A glutamate sits on one strand of our target, a pyocin S6 family toxin immunity protein from the Pseudomonas syringae group, with both basic and acidic binder side chains gathered around it. The binder is an 83-residue miniprotein, and we follow it one mutant at a time. All structures and binding changes here are computed predictions, not experimental observations.

Target: MAERHRNTVEVIFLSISGFYSDSWDDSLQYEGDITQELEPGVLAAMGWASMQHVPPDEHILTADQVKAVMKILGDPVRNDLVYYIGASVKRIPLPS

Starting binder: QNFWSFDPFILDAVIDFAKEKLRERGINALEAIEIRQMSSEDGVIRYRVRVLAADGEEYYVLVDVRVIDEGRVDLELKSIERR

In silico complex, binder last:
Amino acid sequence: MAERHRNTVEVIFLSISGFYSDSWDDSLQYEGDITQELEPGVLAAMGWASMQHVPPDEHILTADQVKAVMKILGDPVRNDLVYYIGASVKRIPLPS
Amino acid sequence: QNFWSFDPFILDAVIDFAKEKLRERGINALEAIEIRQMSSEDGVIRYRVRVLAADGEEYYVLVDVRVIDEGRVDLELKSIERR
């Protein structure tokens, strides 16, 4: 039994991704991680009451949501991208 | 739709599988630093694992997971891309 992950804590955070809308190129064009300070504003822009209400799968943003979220992040909106937002998990080591 | 519902045993299995697949390809995988559920359809969940390697590069590993029963899962490698 390998319990190599017992000394970690899981941190859940939001991240927005952007991909070309009409291209065979499916590579990631934009990535923005939402910091804890910005999280409440992004949740409000998405209409989510809390992290517990975030859908488990990636969620496509409407044009209005992209505008609101990217303004919070301080990044320009690219009209050639489709944007998705989703929750990711990090594992952070606990002090030993 | 509670994000808390991530099963830690499934996440551990996905992480170990992703690191193993990188190592099979000569990439010295050190740790998974991020995991995201990408999709869920027909009993298959697709995870994206972000793995830090010893050379300082990061890799995205896509892994499909099907829960069979009683804590048994089938894992399938879908892709590996350098971040």
């Amino acid at each position: 039994m390998a319990e190599r992950h017992r000394n970690t804590v899981e941190v859940i955070f939001l991240s927005i991704s952007g991909f070309y809308s009409d291209s065979w190129d499916d590579s990631l064009q934009y990535e923005g991680d939402i910091t804890q300070e910005l999280e409440p504003g992004v949740l409000a822009a998405m209409g989510w009451a809390s992290m517990q209400h975030v859908p488990p799968d990636e969620h496509i943003l409407t044009a209005d949501q992209v505008k609101a979220v990217m303004k919070i992040l301080g990044d320009p909106v690219r009209n050639d991208l489709v944007y998705y937002i989703g929750a990711s998990v990090k594992r952070i080591p606990l002090p030993s | 739709q509670n994000f808390w519902s991530f099963d830690p045993f499934i996440l551990d299995a996905v992480i170990d599988f992703a690191k193993e697949k990188l190592r099979e390809r000569g990439i010295n995988a050190l740790e998974a630093i991020e995991i995201r559920q990408m999709s869920s359809e027909d009993g298959v969940i697709r995870y994206r694992v972000r793995v830090l390697a010893a050379d300082g590069e990061e890799y995205y590993v896509l892994v499909d997971v099907r829960v069979i029963d009683e804590g048994r899962v089938d894992l399938e490698l879908k892709s590996i891309e350098r971040r």

That glutamate is the target's E31. Nearby, the binder's first strand pairs with the target's backbone at V89, while aromatic residues in its N-terminal loop rest on the target's I12, A87 and V89. Each mutant is built from and compared with the reference, the best design so far. Mutations always refer to the binder.

## Serine at 36

What verdict would you give R36->S for binding the target?

Prediction: Unfavourable; binding goes down. On the binder's first strand, R36 hydrogen-bonds to the target's S15, S17 and S88 and forms a salt bridge with its E58. With serine, the model finds no convincing way to dock the binder. This design seems to depend on the arginine's reach or charge.

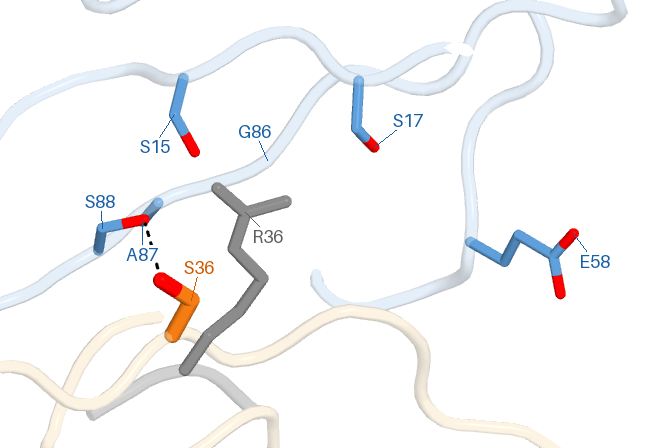
R36->S beside the target's S15, S17, E58 and S88, with the old side chain in gray, the new one in orange and target residues in blue. These views use one predicted model apiece and draw its polar contacts as dashes; the text follows the consensus of the predictions, so the two can differ.

## Glutamate at 1

After Q1->E, does the binder attach to the target better than before?

Prediction: No, about as before. Q1, at the tip of the N-terminal loop, only grazes the target's Q52 and H53. Glutamate finds no lasting partner, so there is apparently little to lose or gain.

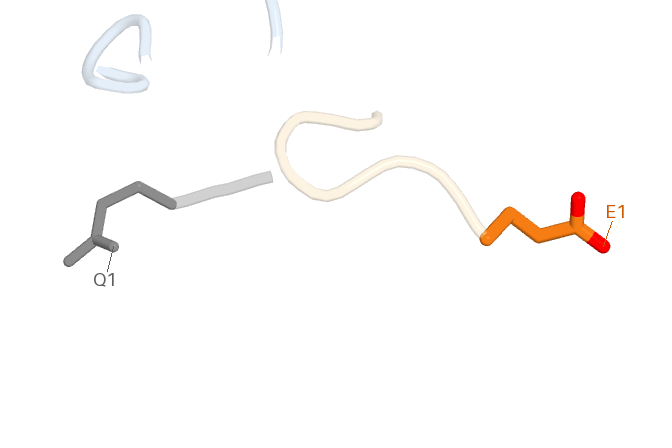
Q1->E, with the old binder laid onto the new pose and no target residue near enough to draw.

## Tyrosine at 3

Does F3->Y enhance binding to the target?

Prediction: No, binding is essentially unaltered. In the same loop, F3 lies against the target's I12 and A87. The more polar tyrosine rests on its Q52 instead, while the binder's W4 picks up the target's V89. The exchange looks roughly even.

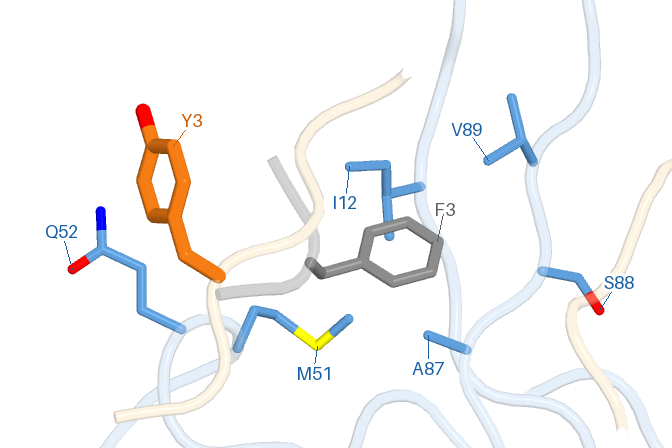
F3->Y with the target's I12, Q52, A87 and V89.

## Glutamate at 19

How does binding shift, if at all, with K19->E?

Prediction: It doesn't shift appreciably. K19, on the binder's first helix, sits near the target's R4, another positive charge. Reversing the charge could create a salt bridge, but the glutamate never settles on a partner. We keep the starting design.

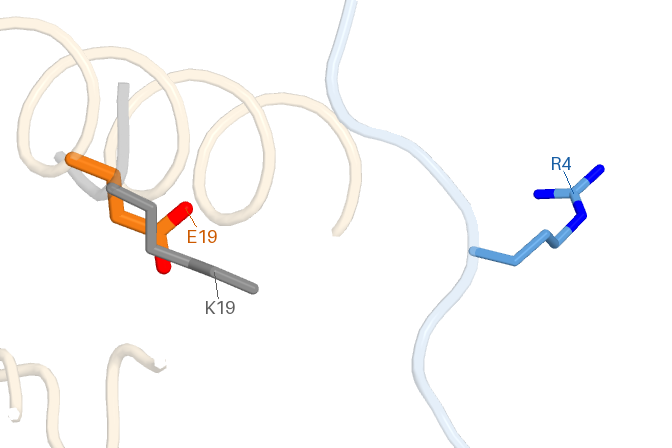
K19->E near the target's R4.

## Glutamine at 36, glycine at 60

What is your verdict on R36->Q together with Y60->G?

Prediction: Unfavourable; binding drops. Glutamine removes the charge that pairs with the target's E58, and glycine removes the third-strand side chain that hydrogen-bonds to its E31. No reliable complex emerges, and we cannot divide the blame between the mutations.

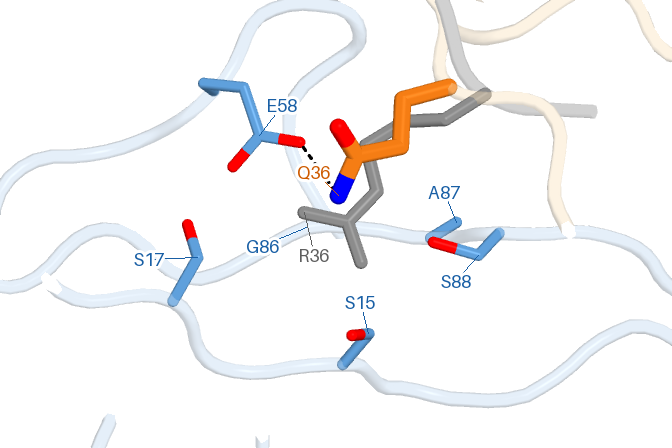
R36->Q with the target's S15, S17, E58 and S88.

## Lysine at 34, glutamine at 81

With E34->K and E81->Q, does the binder attach better?

Prediction: Yes, it attaches far better. Both glutamates start near negative charges on the target: E34, on the first strand, near E31, and E81, on the fourth, near D26. K34 still lies against the target's F13 and S88, but now forms salt bridges with its E31 and D33 and a hydrogen bond with its S15. Neutral Q81 settles against the target's S27.

Relieving repulsion probably explains much of the gain, even though the binder's R48 gives up its bridge to E31. Neither mutation is tested alone, and both enter the new reference.

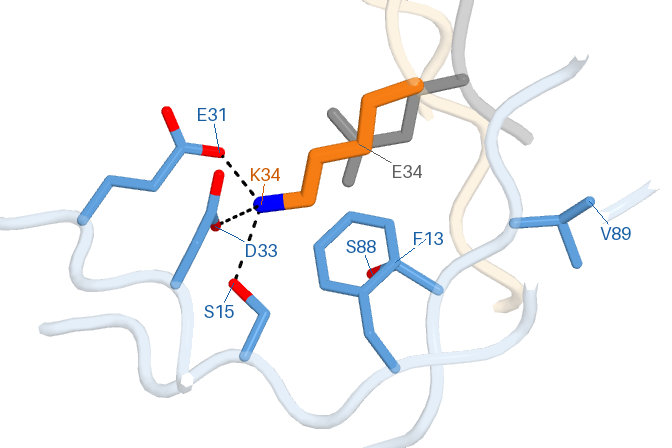
E34->K with the target's F13, S15, E31, D33 and S88.

## Tyrosine at 48, lysine at 50

Does combining R48->Y and R50->K enhance binding?

Prediction: No, it reduces binding. Both sit on the binder's second strand. R48 now hydrogen-bonds to the target's S17 and pairs with its E58, whereas tyrosine holds on to nothing. K50 preserves R50's salt bridge with the target's E31. That makes position 48 the likelier cause, though this mutant does not isolate it.

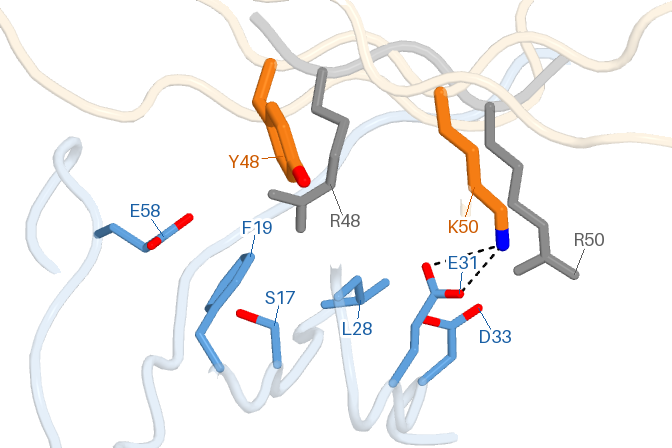
R48->Y and R50->K with the target's S17, E31 and E58.

## Phenylalanine at 39

Which way, if any, does S39->F move binding?

Prediction: It stays about where it is. S39, on the first strand, just brushes the target's D57. Phenylalanine leans on that aspartate, but a charged carboxylate presumably offers a hydrophobic ring little reward.

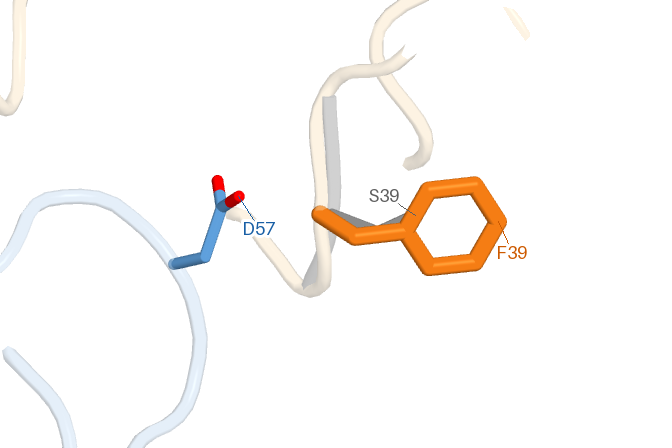
S39->F beside the target's D57.

## Isoleucine at 37

How would you judge Q37->I for binding?

Prediction: Strongly unfavourable; binding falls a long way. Q37, also on the first strand, rests on the target's P56 and hydrogen-bonds to its D57. Isoleucine keeps the proline contact but cannot make that bond, and the binder's W4 slips off the target's V54 and A87. The amide may help hold this whole corner in place.

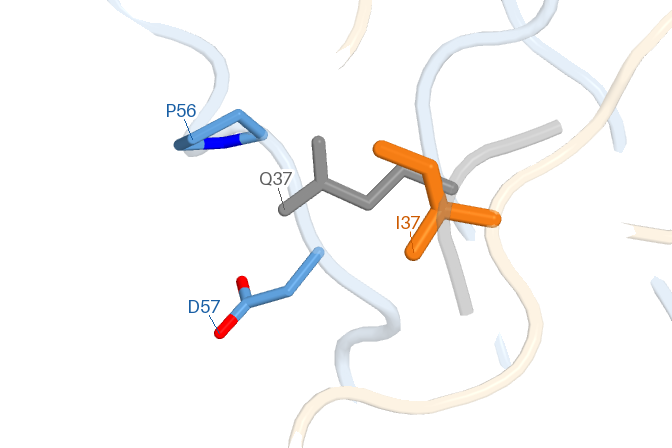
Q37->I with the target's P56 and D57.

## Leucine at 38

Does the binder attach better after M38->L?

Prediction: Yes, it attaches better. Both side chains lie against the target's E58, and the backbone hydrogen bond from this first-strand position to E58 survives. Elsewhere, the binder's Q81 gains a hydrogen bond to the target's D26, and its R36 stops pressing on E58. The local contacts don't explain the gain, but L38 joins the reference.

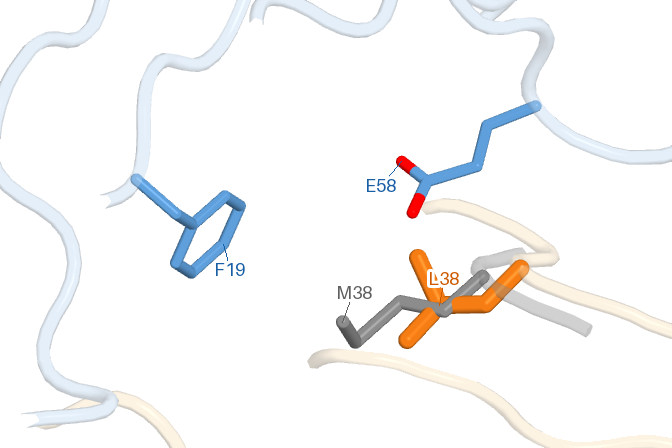
M38->L with the target's F19 and E58.

## Asparagine at 1

Does Q1->N enhance binding?

Prediction: No, binding is much the same. The shorter amide gives up a glancing contact with the target's Q52, which seems to contribute little.

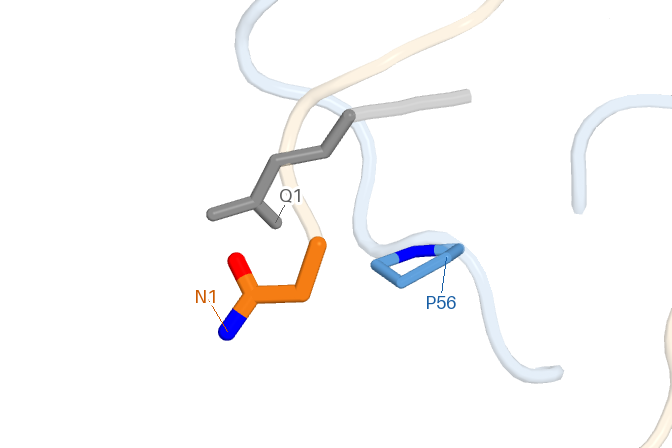
Q1->N near the target's P56, with the old binder laid onto the new pose.

## Histidine at 34, alanine at 60

How does binding shift with K34->H plus Y60->A?

Prediction: It shifts downward. Histidine, shorter and mostly neutral, touches the target's F13 and K90 but loses the lysine's bonds to S15, E31 and D33. Alanine abandons Y60's contacts with the target's L28 and E31, and the binder's R83 loses its bridge to E31 too. Either mutation could be responsible, since both take partners from that glutamate.

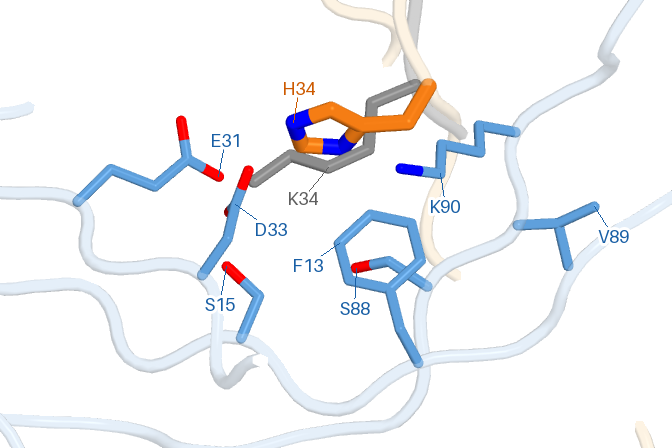
K34->H with the target's F13, S15, E31, D33 and K90.

## Isoleucine at 48, leucine at 60

What verdict do R48->I and Y60->L earn together?

Prediction: Strongly unfavourable; binding drops sharply. In this reference, R48 only skims the target's S17, F19 and E58, while Y60 covers its L28 and hydrogen-bonds to its E31. With both replaced, the model cannot place the binder with confidence. Aliphatic side chains probably suit this acidic surface poorly, though their separate effects are unknown.

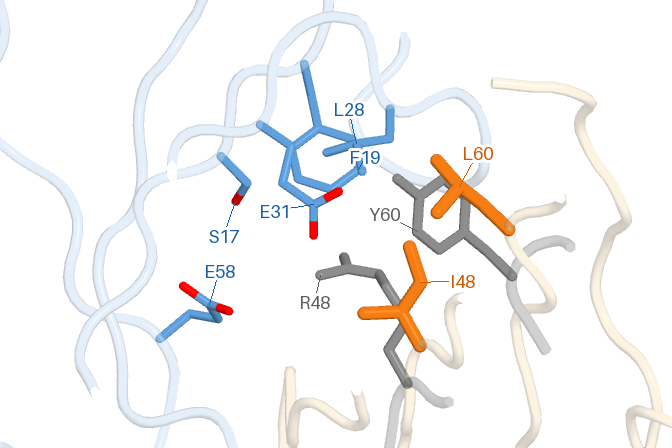
R48->I and Y60->L with the target's S17, F19, L28, E31 and E58.

## Serine at 36, on the current reference

Does the binder attach better with R36->S, now that it carries K34, L38 and Q81?

Prediction: Yes, it attaches better. The arginine's hydrogen bonds to the target's S15 and S17 go, as does its bridge to E58. Serine hydrogen-bonds to the target's S88 instead. Meanwhile, the binder's F6 gains contact with the target's A87 and S88, and its L11 with V89.

This same mutation lowers predicted binding in the starting design, so context matters. Perhaps K34 now anchors the strand well enough that a smaller residue can let the surfaces close up. S36 goes into the reference.

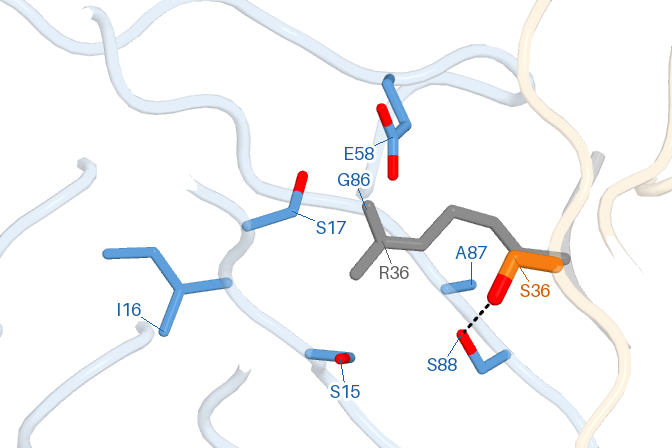
R36->S with the target's S15, S17, E58 and S88.

## Phenylalanine at 48

Does R48->F enhance binding?

Prediction: No, it greatly reduces binding. R48's salt bridge with the target's E58 disappears, and the ring lies against L28 and E31 instead. Farther off, the binder's N2 and S40 lose hydrogen bonds to the target's V54 and D57. This mutation stands alone, so it is our clearest sign that position 48 needs arginine, probably for its charge.

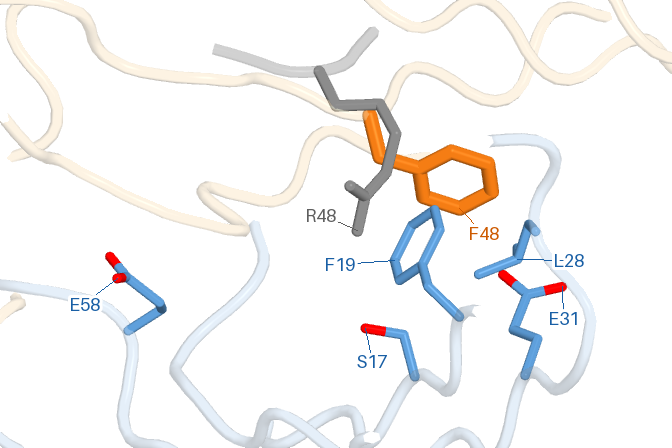
R48->F with the target's L28, E31 and E58.

## Asparagine at 1, leucine at 2

Is there any shift in binding with Q1->N and N2->L?

Prediction: It hardly shifts. N2 hydrogen-bonds to the target's backbone at Q52 and V54 and rests on V54 and P55. Leucine merely grazes Q52, N1 brushes the target's I12, and the binder's W4 loses the target's M51 and V54. The contacts don't explain why these losses cost so little.

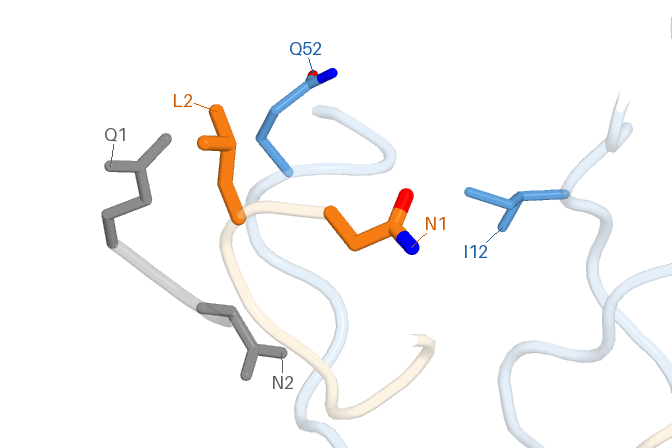
Q1->N and N2->L near the target's I12 and Q52, with the old binder laid onto the new pose.

## Asparagine at 1, on the current reference

What is the verdict on Q1->N alone, with S36 in place?

Prediction: Neutral; binding is flat. The faint contact with the target's Q52 vanishes and nothing stable replaces it, as might be expected of a loose chain end.

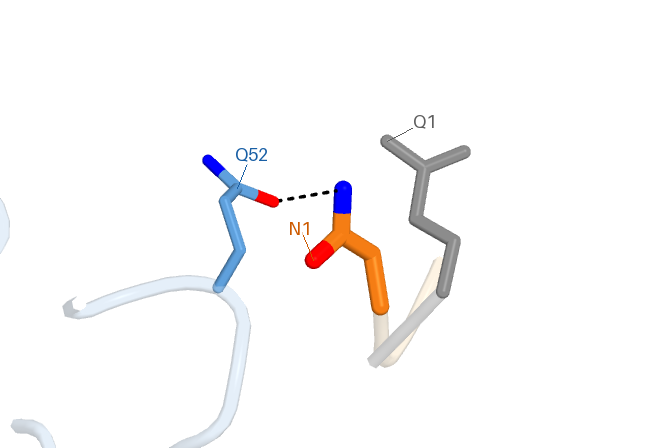
Q1->N near the target's Q52, with the old binder laid onto the new pose.

## Serine at 55

Does the binder attach better after D55->S?

Prediction: No, about as before. Neither residue in this binder loop keeps up a contact with the target. The binder's N2 loses its hydrogen bond to the target's V54 backbone, at no evident cost.

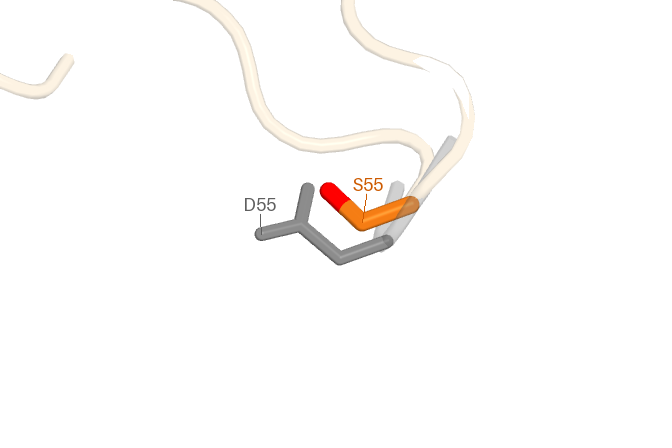
D55->S, with no target residue near enough to draw.

## What this target wants

The best design carries E34->K, R36->S, M38->L and E81->Q. Its interface is modelled with confidence, and it is predicted to bind far better than the start.

Final binder: QNFWSFDPFILDAVIDFAKEKLRERGINALEAIKISQLSSEDGVIRYRVRVLAADGEEYYVLVDVRVIDEGRVDLELKSIQRR

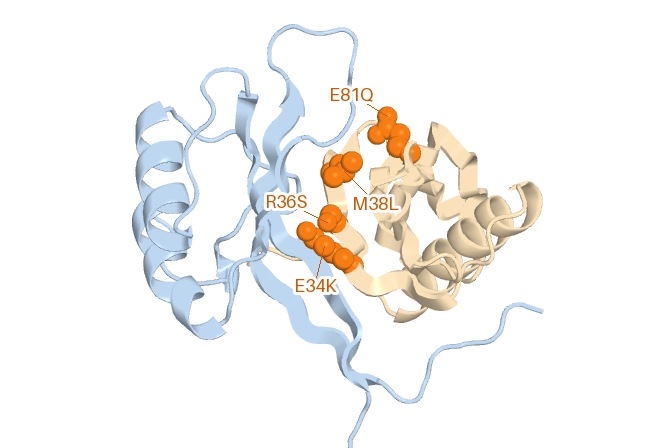
The final complex, with the target in pale blue, the binder in pale orange and the side chains that differ from the start as orange spheres.

The predictions favor positive or neutral polar groups facing the target's acidic residues. On the binder, that means lysine at 34 for E31 and D33, arginine at 48 for E58, and glutamine at 81 beside D26. The binder's R50, Y60 and R83 complete the group around E31. Tyrosine looks worth keeping at 60, although it is only ever replaced alongside another mutation.

Along the binder's first strand, the predictions favor glutamine at 37 to bond with the target's D57, leucine at 38, and intact backbone pairing at 35 and 38. Serine is preferred at 36, but only with the other retained mutations present. The binder's W4, F6 and L11 cover the hydrophobic patch around the target's I12, A87 and V89, though none is varied here.

The model disfavors placing acids against the target's acids, or trading the binder's Q37 or R48 for hydrophobic residues. The substitutions tried at binder positions 1, 2, 3, 19, 39 and 55 leave predicted binding about the same.